Researcher: The target is a phage tail protein, or possibly one domain of it, and the binder is a 77-residue miniprotein.

Target: MAISFLVSSNSTVNIYLSFDPSIQLDDDQRTEYLTTGVFNGIAQEDATKFTLKALSPAEREEAEMKAGSFTRSELGRLLWIESPDDDKEKATWHHALSEEEKQALSSYQAYLNRVYLEMIDASLVSIDGEDANLESIQTIRPEAHRIQAITELVLHIQRISLVGDVGK

Starting binder: SKALREINIFVTALKALLYRVYRARGFSLKIRVRIYKDEDNNYYKVYIVVKVKDDDDDDDDDYYYFDFFFFPFKYDD

A model of the two together, with the target as the first chain:
């Protein structure tokens, strides 16, 4: 008797981008979808379907390593301790940052973008059943849609990867 | 505006995900959201800053960790 009944879960999921003109989600449904992965909206047949695989802890770590190295502790203090909560003070705070501090924020934004792109490259299996890769995402126009696609894909990838890791 | 609704939706979803994941792993966390309006390029830049502490650690010292997320949201004039 084989132990084939212990089937390795195919941890792929199909997702839609919430701004796809061929799907209908109200704000509550969209929030639920992005949070839980439960799609209670309507998808037309021509809605674009992204197939994502869950990333193991090792694959997530590899994505971060491919993105480069970055020291996070200074930014935590900069953004947590020194950044004010009041909107008027926020504008003044950011303007008052030294050039070194502004460069650190810019470098961290660039690092995170690289991490996000590496995660998508590792997780994206197909678009509408055809093999796809990161280049498929980077050709999206306009830029605002490309940025939002990256943001939503990363959120879905994190959800399916991290919730699966929690297990029981 | 439409951009602020988008921000609210994503931040709500991300917070819920982070609380679910970290609490299941035995961590507590505090989340701050920082929104900076880049008027030159018509983006809201949203930083999500997470301070994470192991629930089983009774030591008050420097065991807090920071995680960060950054999302730009374009807006129209």
């Amino acid at each position: 008797m084989a132990i084939s009944f212990l089937v390795s879960s195919n941890s792929t999921v199909n997702i839609y981008l919430s701004f796809d003109p061929s799907i209908q989600l109200d704000d509550d449904q969209r929030t639920e979808y992005l949070t839980t992965g439960v799609f209670n909206g309507i998808a037309q047949e021509d809605a674009t379907k992204f197939t994502l695989k869950a990333l193991s802890p090792a694959e997530r770590e590899e994505a971060e390593m491919k993105a480069g190295s970055f020291t996070r502790s200074e930014l935590g203090r900069l953004l947590w301790i020194e950044s004010p909560d009041d909107d008027k003070e926020k504008a003044t705070w950011h303007h008052a940052l030294s050039e070194e501090e502004k460069q650190a924020l810019s470098s961290y934004q660039a690092y995170l973008n690289r991490v996000y792109l590496e995660m998508i490259d590792a997780s994206l299996v197909s678009i509408d059943g055809e093999d796809a890769n990161l280049e498929s995402i980077q050709t999206i126009r306009p830029e605002a849609h490309r940025i939002q696609a990256i943001t939503e894909l990363v959120l879905h990838i994190q959800r399916i990867s991290l919730v699966g890791d929690v297990g029981k | 505006s439409k951009a602020l609704r988008e921000i609210n939706i994503f931040v709500t979803a991300l917070k819920a995900l982070l609380y679910r994941v970290y609490r299941a792993r035995g961590f507590s966390l505090k989340i701050r959201v920082r929104i900076y309006k880049d008027e030159d390029n018509n983006y809201y830049k949203v930083y999500i800053v997470v301070k994470v502490k192991d629930d089983d650690d009774d030591d008050d010292d420097d065991y807090y960790y920071f995680d960060f997320f950054f999302f730009p949201f374009k807006y129209d004039d």

What is the site like?

Modeller: It is mostly helical, mixing nonpolar residues such as L79, W80 and L155 with charged ones such as D27, R30 and R72. The binder meets it with a helix and three strands. All structures and binding effects here are computed, not measured.

Researcher: Do the binder swaps R5T and R32L weaken or strengthen its grip?

Modeller: They weaken it greatly in the prediction, leaving no reliable pose. Helix residue R5 forms a salt bridge with target D27, while R32, on the first strand, lies against target W80 and hydrogen-bonds to its backbone. Either loss could be responsible.

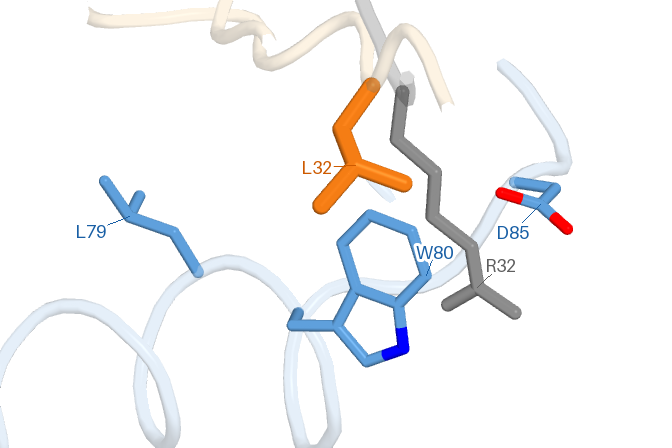
R32L overlaid on the parent's pose near target L79, W80 and D85, with the old side chain gray, the new orange and target residues blue. Here and below, any dashes link polar atoms that lie close in one sampled model; the text counts only contacts that most of the models share.

Researcher: Would Y36S with Y43R disrupt binding?

Modeller: Yes, severely: the model cannot place this design with confidence. First-strand Y36 rests on target H94, and second-strand Y43 touches target I147 and hydrogen-bonds to E143. Losing either ring may matter.

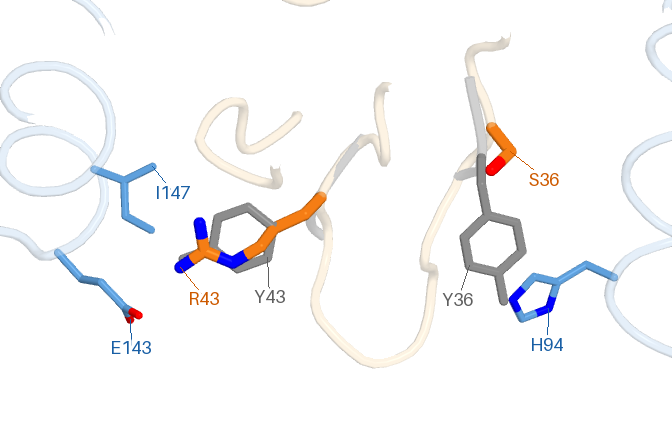
Y36S and Y43R overlaid on the parent's pose near target H94, E143 and I147.

Researcher: Which direction does binding move with F70A, on the third strand?

Modeller: Upward in the prediction, so this design becomes the parent. The phenylalanine leans on target Q109. Alanine keeps the backbone hydrogen bond to target Y116 and adds one to Q109, while binder F71 now reaches target V154. Removing bulk probably lets the strand settle closer, although binder R34 loses its salt bridge to target D85.

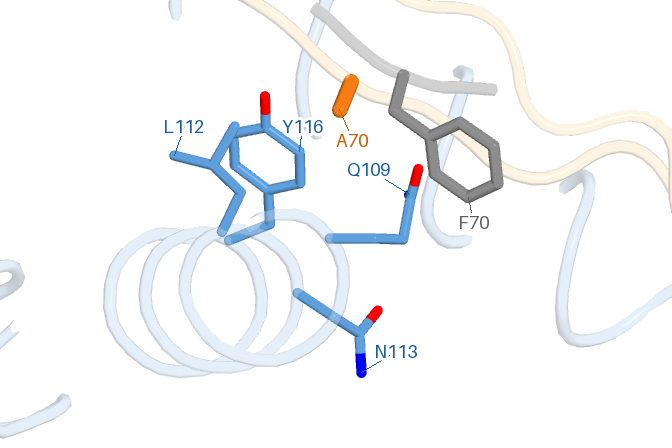
F70A beside target Q109, L112, N113 and Y116.

Researcher: What do F66Y and F71S, on that same strand, do to the grip?

Modeller: The modelled grip is far weaker, with no dependable pose. F66 covers target G76 and W80, and F71 sits against target Y116, T151 and V154. Serine would give up much of that nonpolar contact, but the pair doesn't separate the two effects.

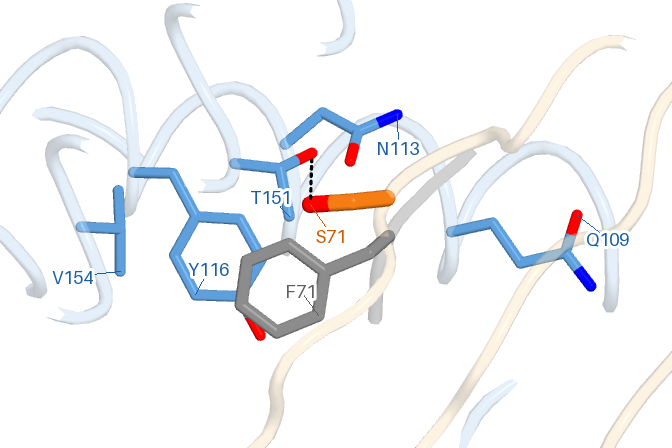
F71S near target Y116, T151 and V154.

Researcher: Would F66E with F68I disrupt binding?

Modeller: No, predicted binding improves, and both carry forward. E66 trades contact with target W80 for a glancing approach to R72 and G76. I68 keeps the ring's contacts with target L79 and Y108 but leaves L75 and G76. An acid near R72 and a compact hydrophobe are both plausible fits, so neither gets sole credit.

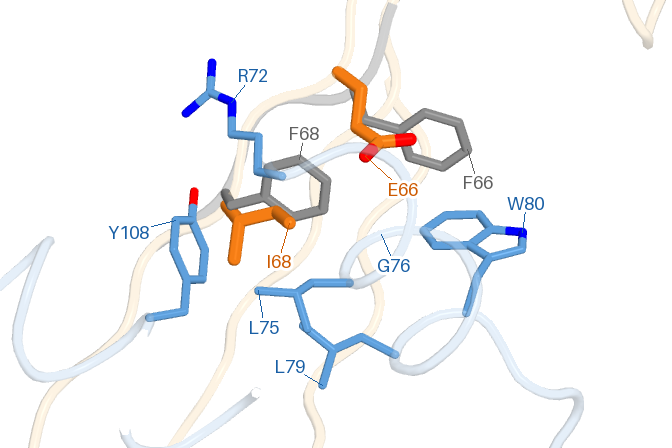
F66E and F68I near target R72, G76, L79, W80 and Y108.

Researcher: Which way does binding go with E66N?

Modeller: Downward, the model predicts. Asparagine still grazes target R72 but is shorter and uncharged. That suggests glutamate offers a useful attraction even without a steady salt bridge, and the parent keeps it.

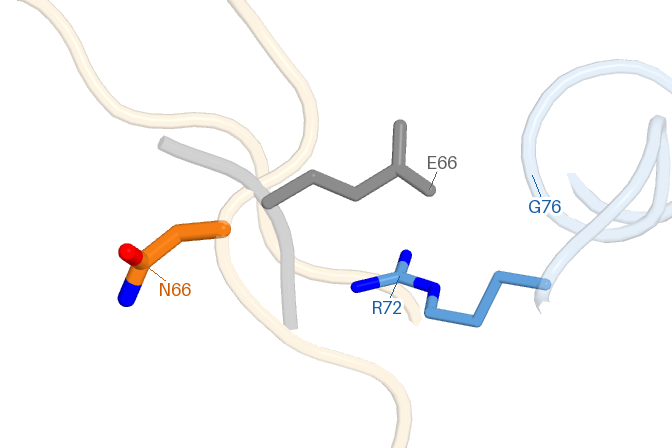
E66N near target R72 and G76.

Researcher: Do A13W and R34S loosen or tighten the grip?

Modeller: They loosen it drastically in the model, and the pose becomes uncertain. Helix residue A13 nestles against target L34, where tryptophan may not fit. First-strand R34 lies along target L79 and W93, which serine is probably too short to reach. Either could explain it.

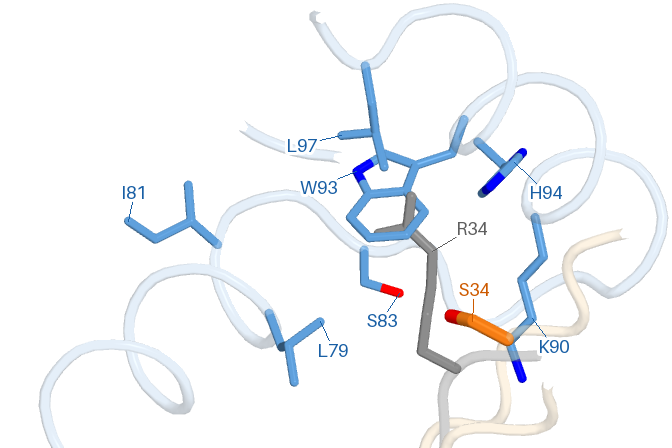
R34S near target L79, S83 and W93.

Researcher: Would K51Y, on the second strand, disrupt binding?

Modeller: Yes, predicted binding falls sharply. Tyrosine touches target W80 as lysine does, and even adds a hydrogen bond to its backbone. However, binder K30 loses W80, and binder R34 and V49 lose target L79. The ring may disturb its neighbours' fit.

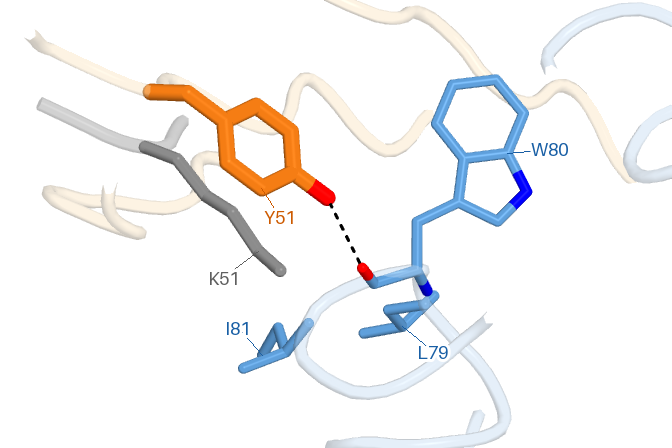
K51Y beside target L79, W80 and I81.

Researcher: Where does E6F, in the helix, take binding?

Modeller: Nowhere; the prediction stays about flat and the parent stands. Glutamate forms a salt bridge with target R30 and a hydrogen bond with Q148. Phenylalanine instead lies against both, plus L34 and E152, so packing apparently compensates for the polar bonds.

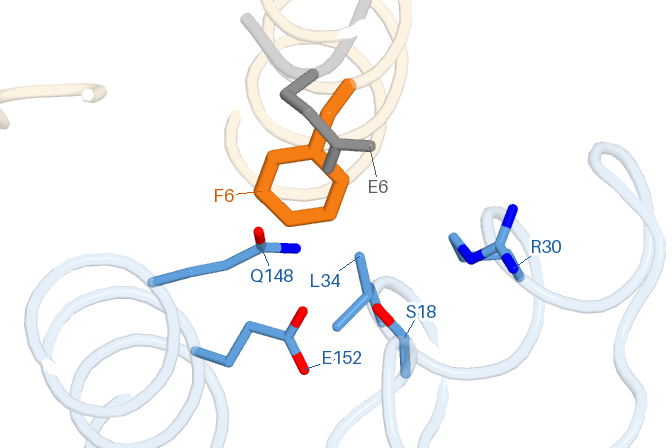
E6F among target R30, L34, Q148 and E152.

Researcher: How does R5Y affect the grip?

Modeller: It is predicted to weaken it badly, with no convincing pose. Tyrosine cannot replace the salt bridge to target D27. Together with the design containing R5T, this points to a need for positive charge here.

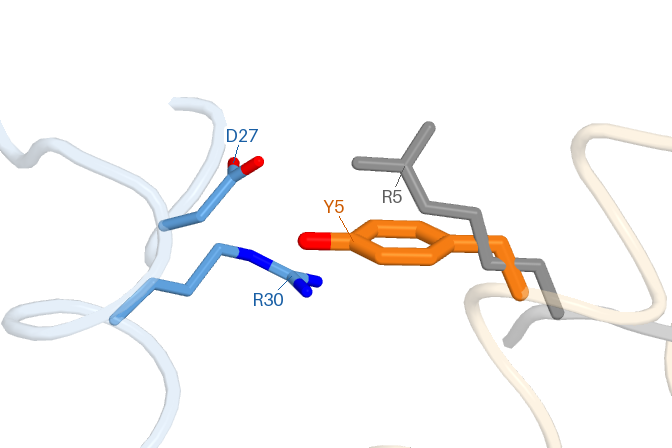
R5Y near target D27 and R30.

Researcher: Would F71V disrupt binding?

Modeller: Yes, heavily, and the model finds no trustworthy placement. Valine is nonpolar but probably too small to span target Y116, T151 and V154 as the ring does. That also fits the design containing F71S.

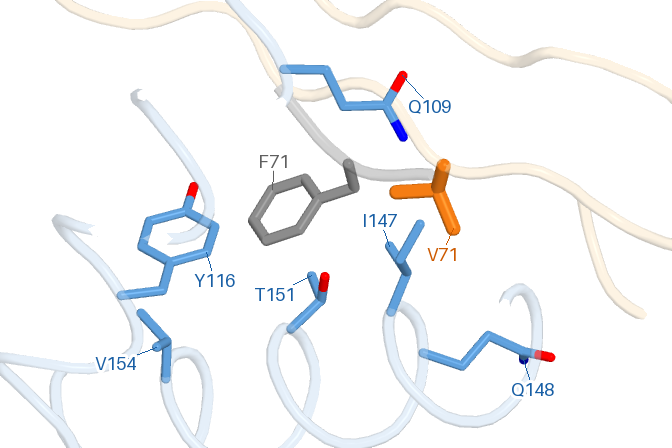
F71V near target Y116, T151 and V154.

Researcher: Which direction does binding move with K45T and Y64L?

Modeller: It stays roughly level in the prediction, and neither swap is kept. On the second strand, T45 retains lysine's contact with target Q109 and hydrogen-bonds there instead of to S106, perhaps an even trade. Third-strand position 64 has no lasting target contact with either residue.

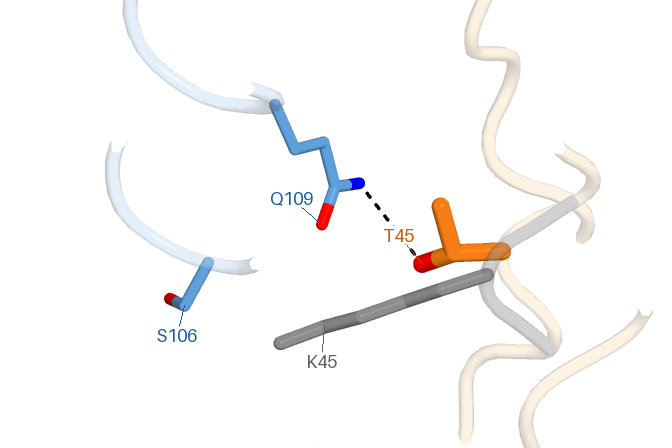
K45T beside target S106 and Q109.

Researcher: Does F73Y, on the third strand, weaken or strengthen the grip?

Modeller: It weakens the predicted grip. Tyrosine sits more fully on target T151, which phenylalanine only brushes, but binder K74 loses a salt bridge to target E143 and binder K45 its bond to S106. Those shifts may outweigh the gain.

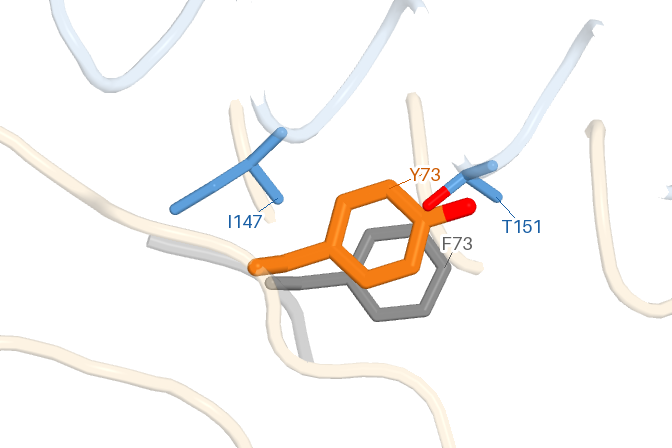
F73Y near target I147 and T151.

Researcher: Would E6D with L14Y, both in the helix, disrupt binding?

Modeller: No, they enhance predicted binding, making this the parent. D6 keeps the salt bridge to target R30 but drops the bond to Q148. Y14 preserves leucine's contact with target L155 and adds a hydrogen bond to Q158. Tyrosine suits such a mixed nonpolar and polar patch, though its contribution isn't isolated.

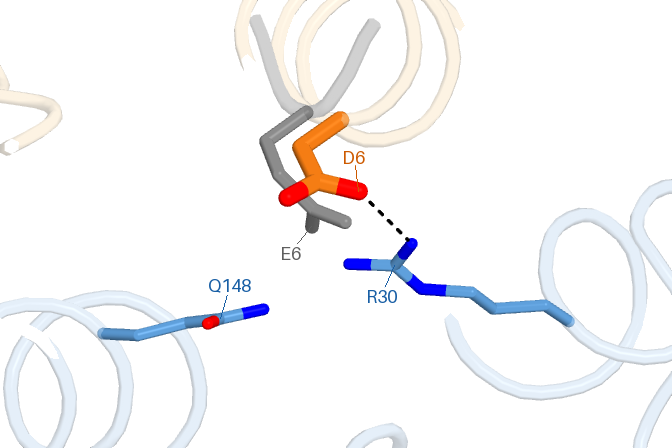
E6D near target R30 and Q148.

Researcher: Which way does binding move with K51L?

Modeller: Steeply downward in the model, with no secure pose. As with K51Y, the lysine against target W80 proves hard to replace. Its flexible chain or its charge may suit the indole ring, but the contacts don't settle which.

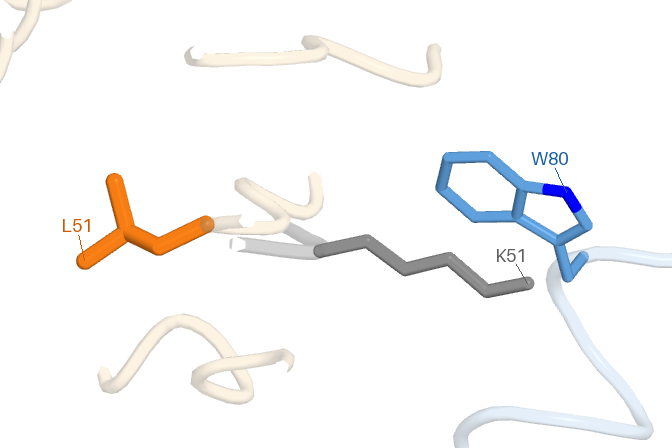
K51L overlaid on the parent's pose beside target W80.

Researcher: Which design is best overall?

Modeller: The one combining E6D, L14Y, F66E, F68I and F70A, which has a confidently modelled interface and is predicted to bind far better than the start.

Final binder: SKALRDINIFVTAYKALLYRVYRARGFSLKIRVRIYKDEDNNYYKVYIVVKVKDDDDDDDDDYYYEDIFAFPFKYDD

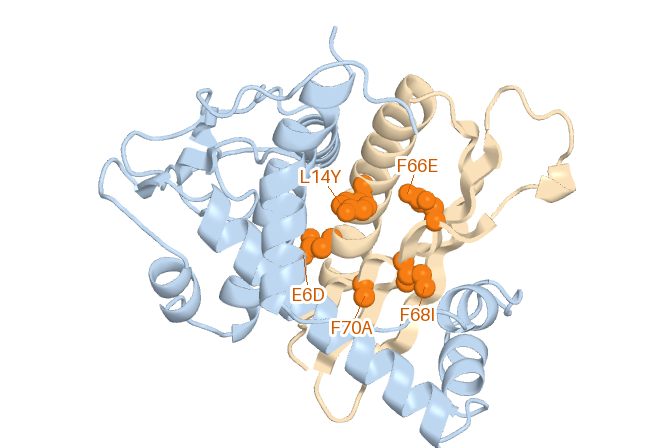
The final complex, with the target pale blue, the binder pale orange and side chains differing from the start as orange spheres.

Researcher: So what does this target want from a binder?

Modeller: The predictions favor arginine at binder position 5 facing target D27, lysine at 51 against W80, and a large aromatic at 71 against Y116 and T151. They prefer alanine at 70 beside Q109 and an acid at 66 near R72. Isoleucine at 68 and tyrosine at 14 look suitable, and A13, R32, R34, Y36 and Y43 seem worth keeping, though all that rests on paired swaps. Position 6 accepts an acid or phenylalanine. The predictions argue against removing the charge at 5 or 66, shrinking 71, putting leucine or tyrosine at 51, and adding a hydroxyl to F73.